Designing a nanobody against the response regulator MprA

The target is the response regulator MprA from Synergistota: MAKILVVDDAPVVRLLLQNLLRPMEDKGVELLFADDGHEALSVIKKERPTLVFLDIMMAGKSGYDVCETVKKVWGFDDVHIVFLTSRIHPSDRERGSRAGGEGHIAKPFDPEEILAKVREFIPLD

The starting nanobody, numbered sequentially along its chain, is: EVQLVESGGGLVQAGGFLRLSCELRGSTFDPYTMAWFRQAPGKEREFVAGMALVASYAEFVKGRFTISRDNAKSTVYLQMSSLKPEDTAIYFCARRDYRSTNYAPEKFDYWGRGTQVTVSS

A model of the two together, with the target as the first chain:
Amino acid sequence: MAKILVVDDAPVVRLLLQNLLRPMEDKGVELLFADDGHEALSVIKKERPTLVFLDIMMAGKSGYDVCETVKKVWGFDDVHIVFLTSRIHPSDRERGSRAGGEGHIAKPFDPEEILAKVREFIPLD
Amino acid sequence: EVQLVESGGGLVQAGGFLRLSCELRGSTFDPYTMAWFRQAPGKEREFVAGMALVASYAEFVKGRFTISRDNAKSTVYLQMSSLKPEDTAIYFCARRDYRSTNYAPEKFDYWGRGTQVTVSS
């Protein structure tokens, strides 16, 4: 069963993404949520989600720190991480790539960009 | 120690109303997945309603029950209406430590002792 984790400290973002991703629940995909980087690491270690939408700017551990821990320290190459960011700057793309991330989606996000990443990493048929 | 304490069960006529309450004791007020399950005699425990971020309901509920939570009181409610004899069961409150949309009973970490709901025809 595929699992998608949404990590964002804004409740409205988590709710928007749950509503957008609800059709995936109907197909047996589990949605998981965390609101900071420490919780995100705990959930990723235990549940090993296929896809993580990960806010970069969080108090405490940043999204880059979370991604680097998962991809470089733990070596979880099967956990695909896509960053959520307020803007996409060339330096952000390079920093995300160094941490092992697999893309960026700008906030406010286009629903089709989110769904495209789901289709890329989550086999639904 | 984490405890879930259900109350509000009882005997009610078909078509009637009940409000179940589940108080969380012995824990911080962290936002977790809370859910109601039920178990009729001779049947397996089944999901009724849950709340990770928004309310989710089993198909058989179809608008008859409403789950809600009051974080200030550390309490989750199940408002039951249009009750049927088929709703007769022990109702359990449960908590999962993660916010998740998977309401499989084996995923839940803490369980209450249950409260009996009996619906007479």

All structures and outcomes here are computed, and none has been checked by experiment.

Problem: With the starting nanobody as the template, what do the CDR3 replacements p.Thr101Asp and p.Lys107Arg do?

Solution: The design is a poorer predicted binder, with no reliable placement on the target. Binder Thr101 packs against target Glu25 and Leu31 and hydrogen-bonds to the Leu31 backbone, so an aspartate there may be repelled by Glu25. Position 107 stays positive, and in the template it lies near target Lys3.

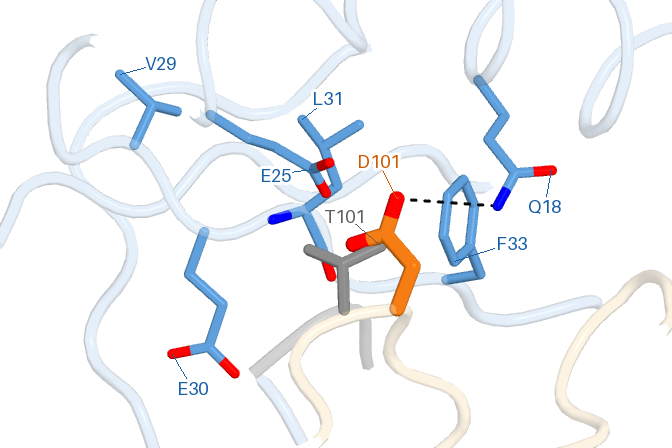
The p.Thr101Asp replacement near target Glu25 and Leu31, with the old side chain gray, the new one orange and target residues blue. Each close-up shows one of several predicted models, with close polar atoms joined by dashes; some don't hold up in repeat predictions, and the text doesn't count them.

Problem: How does the CDR2 pair p.Leu53Tyr and p.Val54Asn fare?

Solution: The calculation disfavors it, and its pose is uncertain. Binder Leu53 rests on target Arg14, Leu15, Gln18 and Phe33, while Val54 only grazes the helix there. Both replacements add polarity at a partly nonpolar patch, but their effects cannot be separated.

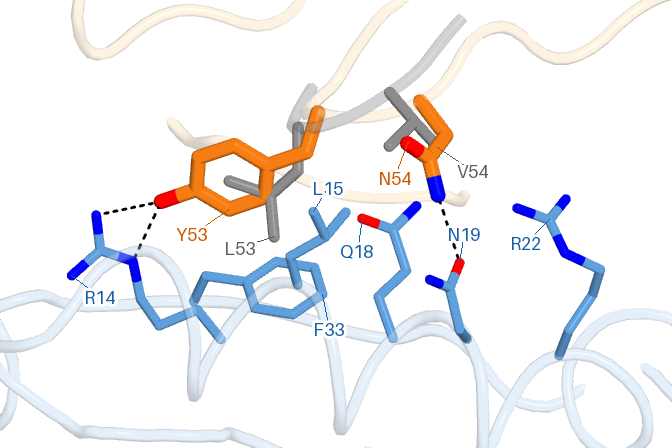
The p.Leu53Tyr and p.Val54Asn replacements by target Arg14, Leu15, Gln18 and Phe33.

Problem: What if p.Leu53Tyr is paired with p.Arg99Ile in CDR3?

Solution: This is predicted to be neutral, so the template stays. Binder Tyr53 still packs on the same patch and hydrogen-bonds to target Arg14, while binder Val54 settles against target Gln18 and Arg22. Binder Ile99 keeps the backbone hydrogen bond and packing with target Phe33. It gives up arginine's salt bridges to target Asp35 and Glu39, but also its like-charge approach to Arg14, so gains and losses may cancel.

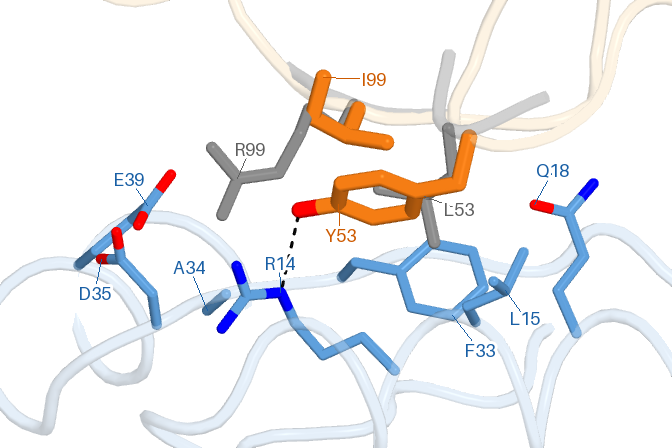
The p.Leu53Tyr and p.Arg99Ile replacements by target Arg14, Phe33, Asp35 and Glu39.

Problem: And if p.Arg99Ile comes with p.Leu53Trp?

Solution: The design is disfavored by the calculation and has no dependable pose. It differs from the previous design only at binder position 53, which suggests that tryptophan is too bulky to sit between the target's helix and Phe33.

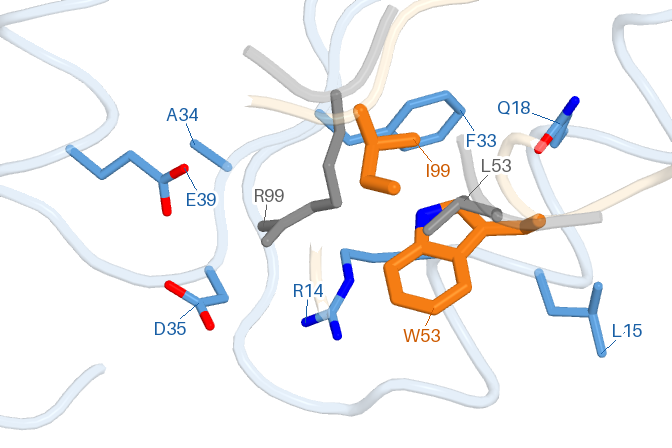
The p.Arg99Ile and p.Leu53Trp replacements near target Arg14, Leu15 and Phe33.

Problem: What follows from p.Leu53Phe with p.Asp97Glu in CDR3?

Solution: Predicted binding is about the same, and neither replacement is kept. Binder Phe53 covers target Arg14, Leu15 and Phe33 much as leucine does. The longer Glu97 forms a salt bridge with target Lys46, but binder Arg96 loses its own with target Glu47, perhaps an even trade.

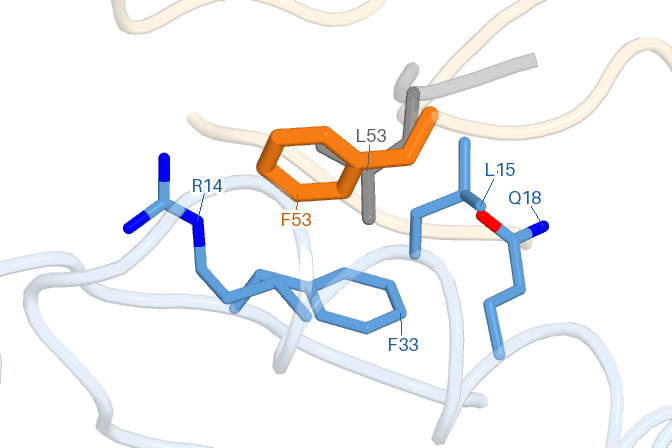
The p.Leu53Phe replacement beside target Arg14, Leu15, Gln18 and Phe33.

Problem: How do p.Val54His and p.Thr101His affect the template?

Solution: They are predicted to be strongly deleterious, leaving the binding mode unresolved. Binder Thr101 lies close against the target strand at Leu31, where a ring may fit badly. Histidine at binder position 54 could also crowd the target helix.

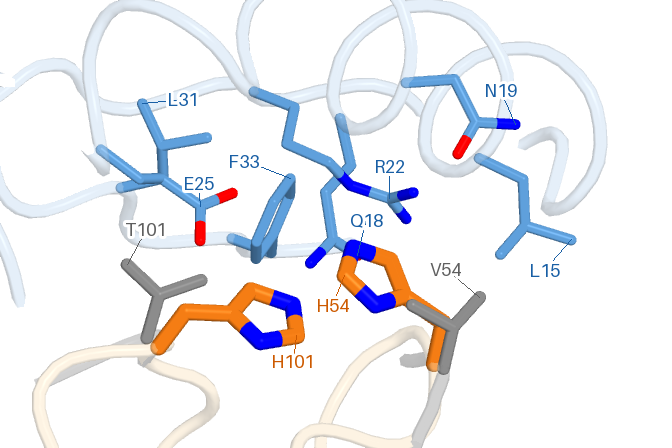
The p.Thr101His and p.Val54His replacements laid onto the template's pose, near target Gln18, Arg22, Glu25 and Leu31.

Problem: What about p.Pro31Arg in CDR1 and p.Ser56Asp in CDR2?

Solution: This design is a better predicted binder and becomes the template. Neither original residue has a lasting target contact. Binder Arg31 now forms salt bridges with the target's acidic cluster of Asp35, Asp36 and Glu39, and binder Asp56 pairs with target Arg22, though it also nears Glu25. Matching charges at unused positions probably helps, but neither replacement can be credited alone.

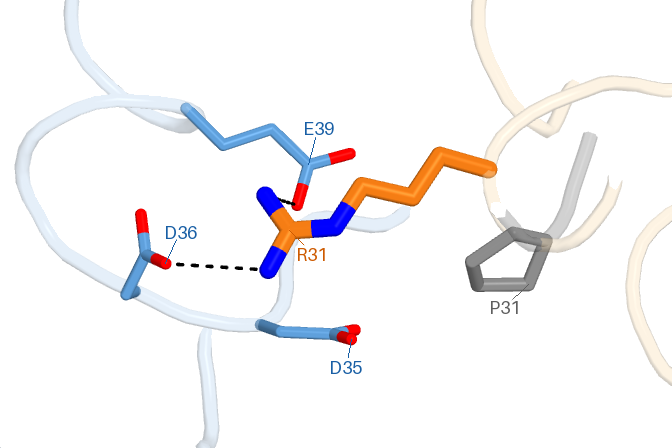
The p.Pro31Arg replacement facing target Asp35, Asp36 and Glu39.

Problem: On this template, what is the effect of p.Leu53Val with p.Tyr98Glu in CDR3?

Solution: The calculation strongly disfavors the pair and finds no convincing pose. Binder Tyr98 lies on target Val43 and Lys46 and hydrogen-bonds to Ser42, and glutamate lacks its broad ring. Valine at binder position 53 may be too short to cover target Leu15 and Phe33.

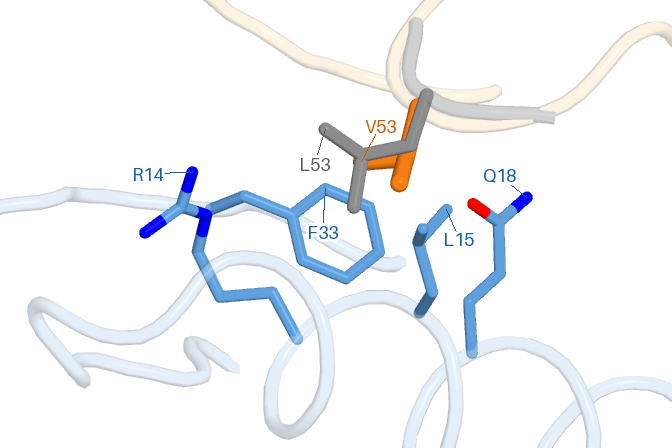
The p.Leu53Val replacement laid onto the template's pose, by target Arg14, Leu15 and Phe33.

Problem: How does the template respond to p.Val54Leu and p.Thr101Leu?

Solution: The result is a much poorer predicted binder. Binder Leu54 touches target Leu15 but loses valine's packing and backbone hydrogen bond with Gln18. Binder Leu101 packs more widely and keeps its backbone pairing with target Leu31, yet lacks the hydroxyl that also bonds there. The Arg96 salt bridge to target Glu47 goes too. Extra nonpolar contact seems not to repay these losses.

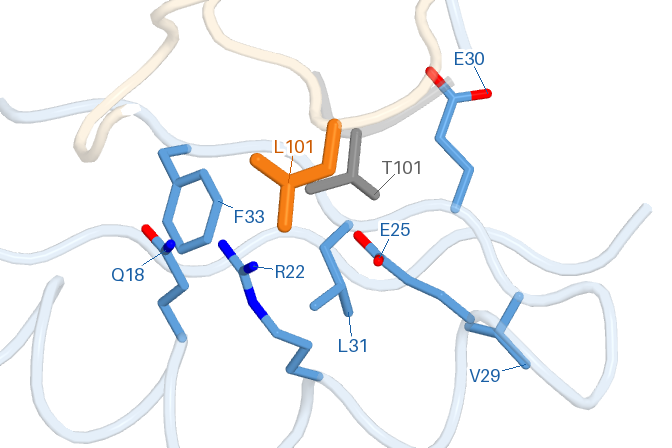
The p.Thr101Leu replacement among target Gln18, Glu25, Leu31 and Phe33.

Problem: What do the CDR3 replacements p.Arg99Leu and p.Ser100Phe bring?

Solution: They are predicted to be highly deleterious, and the nanobody cannot be placed with confidence. Binder Ser100 hydrogen-bonds to target Glu30, which phenylalanine cannot do with its side chain. Since an earlier design tolerates isoleucine at position 99, the ring at 100 is the likelier cause, though it is not isolated.

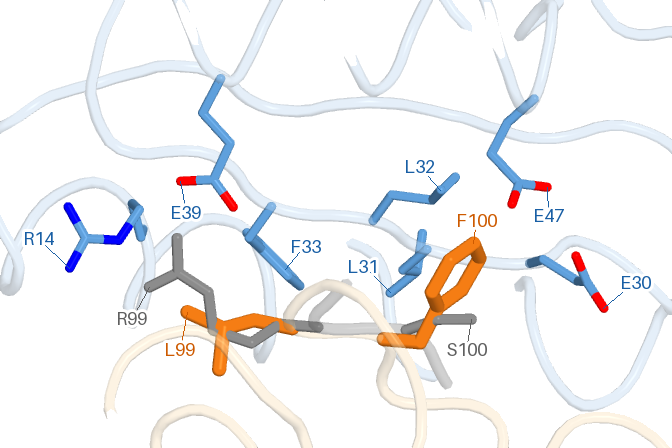
The p.Arg99Leu and p.Ser100Phe replacements near target Glu30, Leu32, Phe33 and Glu39.

Problem: Where do p.Val54Ile and p.Tyr98Leu lead?

Solution: The design is heavily disfavored by the calculation, with its pose in doubt. Leucine at binder position 98 is nonpolar but offers neither a flat ring for target Val43 and Lys46 nor a hydroxyl for Ser42. Binder Ile54 may also disturb the fit at target Gln18.

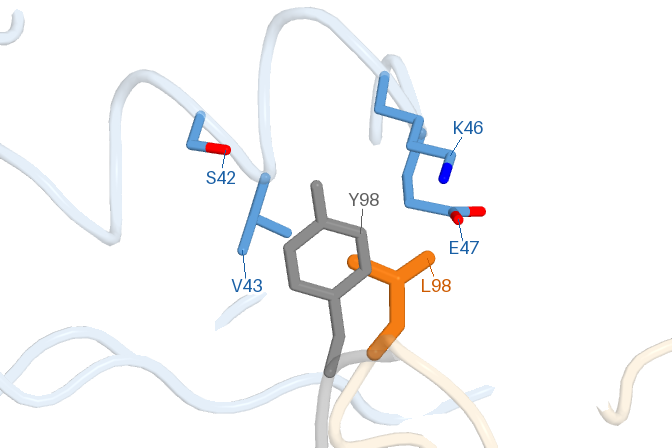
The p.Tyr98Leu replacement laid onto the template's pose, by target Ser42, Val43, Lys46 and Glu47.

Problem: How does p.Tyr98Asp fare alongside p.Arg99Leu?

Solution: This is a far poorer predicted binder, lacking a trustworthy pose. The binder loses the ring on target Val43 and Lys46 and the charge that pairs with target Asp35 and Glu39. Its new aspartate may also be unwelcome near target Glu47.

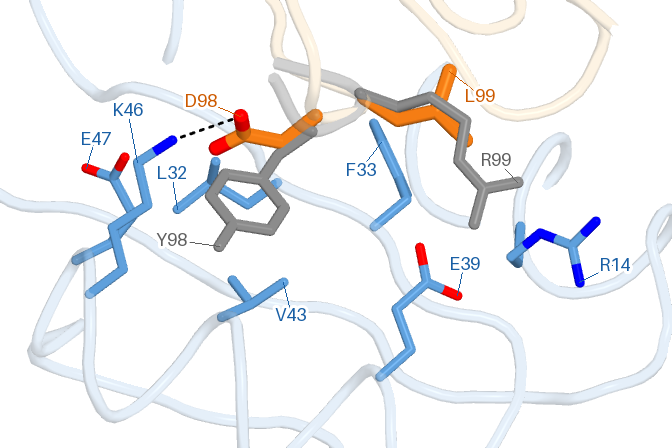
The p.Arg99Leu and p.Tyr98Asp replacements near target Glu39, Val43, Lys46 and Glu47.

Problem: What happens with p.Arg96Glu and p.Arg99Ser, both in CDR3?

Solution: The calculation disfavors them by a wide margin, and no clear pose emerges. Binder Arg96 bridges target Glu30 and Glu47, so reversing its charge probably turns attraction into repulsion. Ser99 removes another positive charge facing the target's acids.

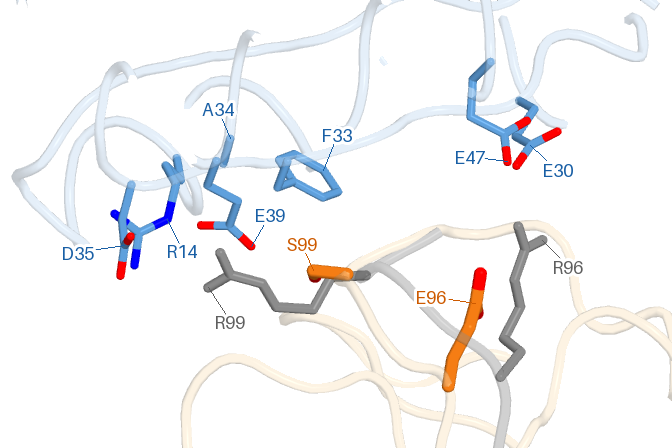
The p.Arg99Ser and p.Arg96Glu replacements near target Glu30, Asp35, Glu39 and Glu47.

Problem: What comes of combining p.Asp97Asn with p.Lys107Arg?

Solution: The pair is predicted to be beneficial and joins the template. Binder Arg107 reaches target Glu47 for a salt bridge that lysine does not make, despite approaching target Lys3. Binder Asn97 has no stable contact, but shedding a negative charge may suit this acidic face. Binder Ser100 also gains packing on target Leu32. In hindsight, p.Thr101Asp looks the likelier liability in the first design.

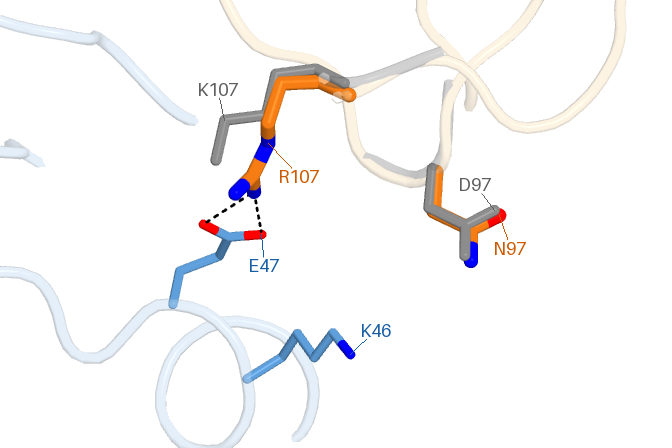
The p.Lys107Arg and p.Asp97Asn replacements by target Lys46 and Glu47.

Problem: How do p.Tyr98Val and p.Ser100Asn change this template?

Solution: They give a much poorer predicted binder whose position is uncertain. Valine probably cannot span target Val43, Lys46 and Glu47 as binder Tyr98 does. Asparagine can hydrogen-bond, but may be too large for the place Ser100 occupies by target Glu30 and Leu32.

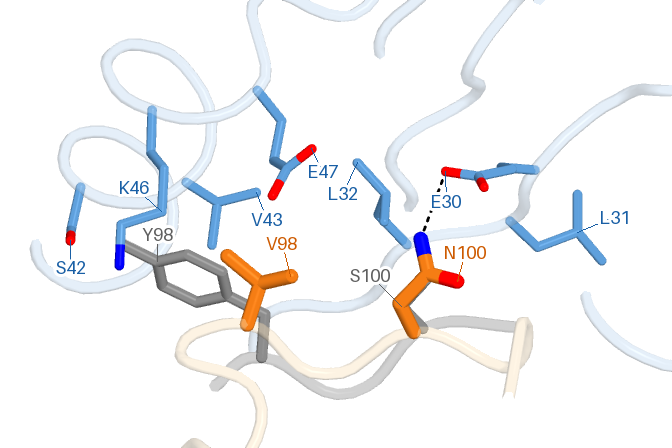
The p.Tyr98Val and p.Ser100Asn replacements near target Glu30, Leu32, Val43 and Lys46.

Problem: What is the effect of p.Phe29Leu in CDR1 and p.Pro105Glu in CDR3?

Solution: The design is favored by the calculation and becomes the template. Neither position has a steady target contact before or after, and the only gain is binder Tyr98 packing on target Ser42. The contacts do not really explain the result, and altered loop shape is only a guess.

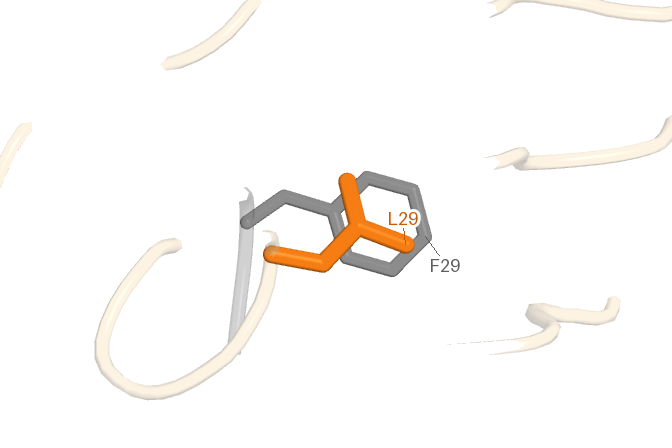
The p.Phe29Leu replacement, with no target residue close enough to be drawn.

Problem: How does p.Tyr98Leu perform with p.Thr101Val?

Solution: The combination is predicted to be strongly deleterious. Binder Leu98 touches only target Glu47, losing Ser42, Val43 and Lys46. Binder Val101 has threonine's shape and still packs on target Glu25 and Leu31, but both the side-chain and backbone hydrogen bonds to Leu31 vanish. New polar contacts from binder Ser100 and Arg107 apparently do not compensate.

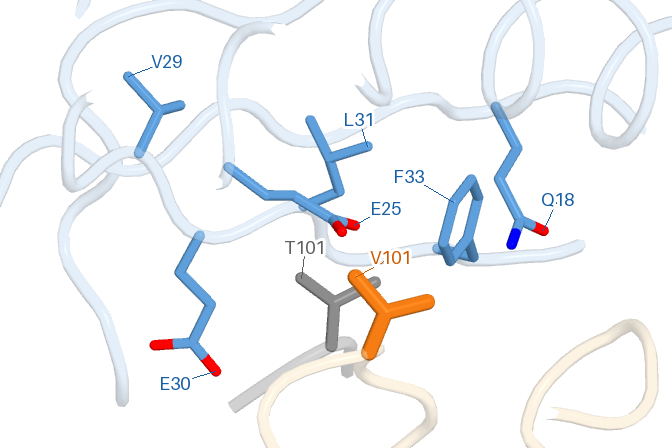
The p.Thr101Val replacement beside target Glu25, Glu30 and Leu31.

Problem: What do p.Asp56Asn and p.Ser100Val do?

Solution: The calculation sharply disfavors them. Neutral Asn56 loses the binder's salt bridge to target Arg22. Binder Val100 packs on target Glu30 and Leu32 but gives up serine's hydrogen bond to Glu30, and binder Arg96 parts from target Glu47. These lost polar contacts plausibly account for the drop.

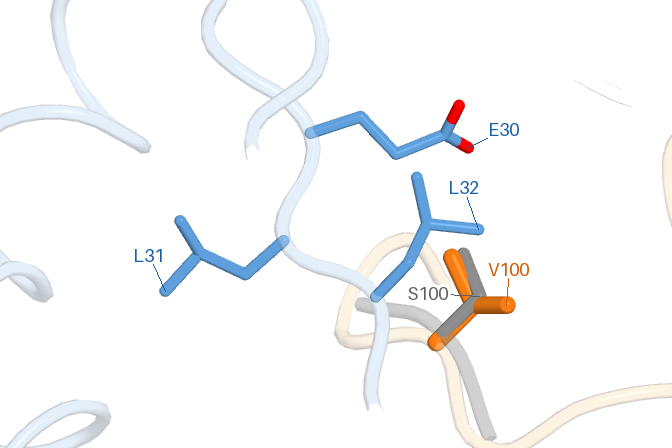
The p.Ser100Val replacement against target Glu30, Leu31 and Leu32.

The best design carries p.Phe29Leu, p.Pro31Arg, p.Ser56Asp, p.Asp97Asn, p.Pro105Glu and p.Lys107Arg. It is a far better predicted binder than the starting nanobody, with a confidently modelled interface: EVQLVESGGGLVQAGGFLRLSCELRGSTLDRYTMAWFRQAPGKEREFVAGMALVADYAEFVKGRFTISRDNAKSTVYLQMSSLKPEDTAIYFCARRNYRSTNYAEERFDYWGRGTQVTVSS

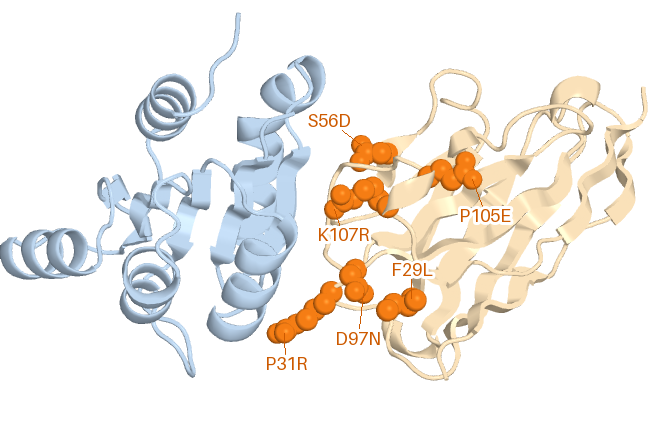
The whole final complex, with the target pale blue, the binder pale orange and side chains that differ from the start as orange spheres.

For this target, the predictions favor a CDR3 whose backbone pairs with the strand at target Leu31 and Phe33, through binder positions 101 and 99. They favor small hydroxyl side chains there, Ser100 for target Glu30 and Thr101 for the Leu31 backbone, with binder Asn102 also bonding to Glu30. Binder Tyr98 covers the target helix from Ser42 to Glu47, and every design that replaces it is much poorer in the calculation. Binder position 53 suits leucine against target Leu15 and Phe33, with phenylalanine or tyrosine tolerated in some pairings.

Around this core, the predictions favor complementary charge: binder Arg31 and Arg99 toward target Asp35 and Glu39, Arg96 toward Glu30 and Glu47, Arg107 toward Glu47, and Asp56 toward Arg22. Arg99 appears replaceable in at least one setting. They disfavor tryptophan at binder position 53 and designs that make position 96 or 101 acidic, replace Val54, or trade the hydroxyls at 100 and 101 for bulk. Because replacements come in pairs, most preferences at single positions remain inferences.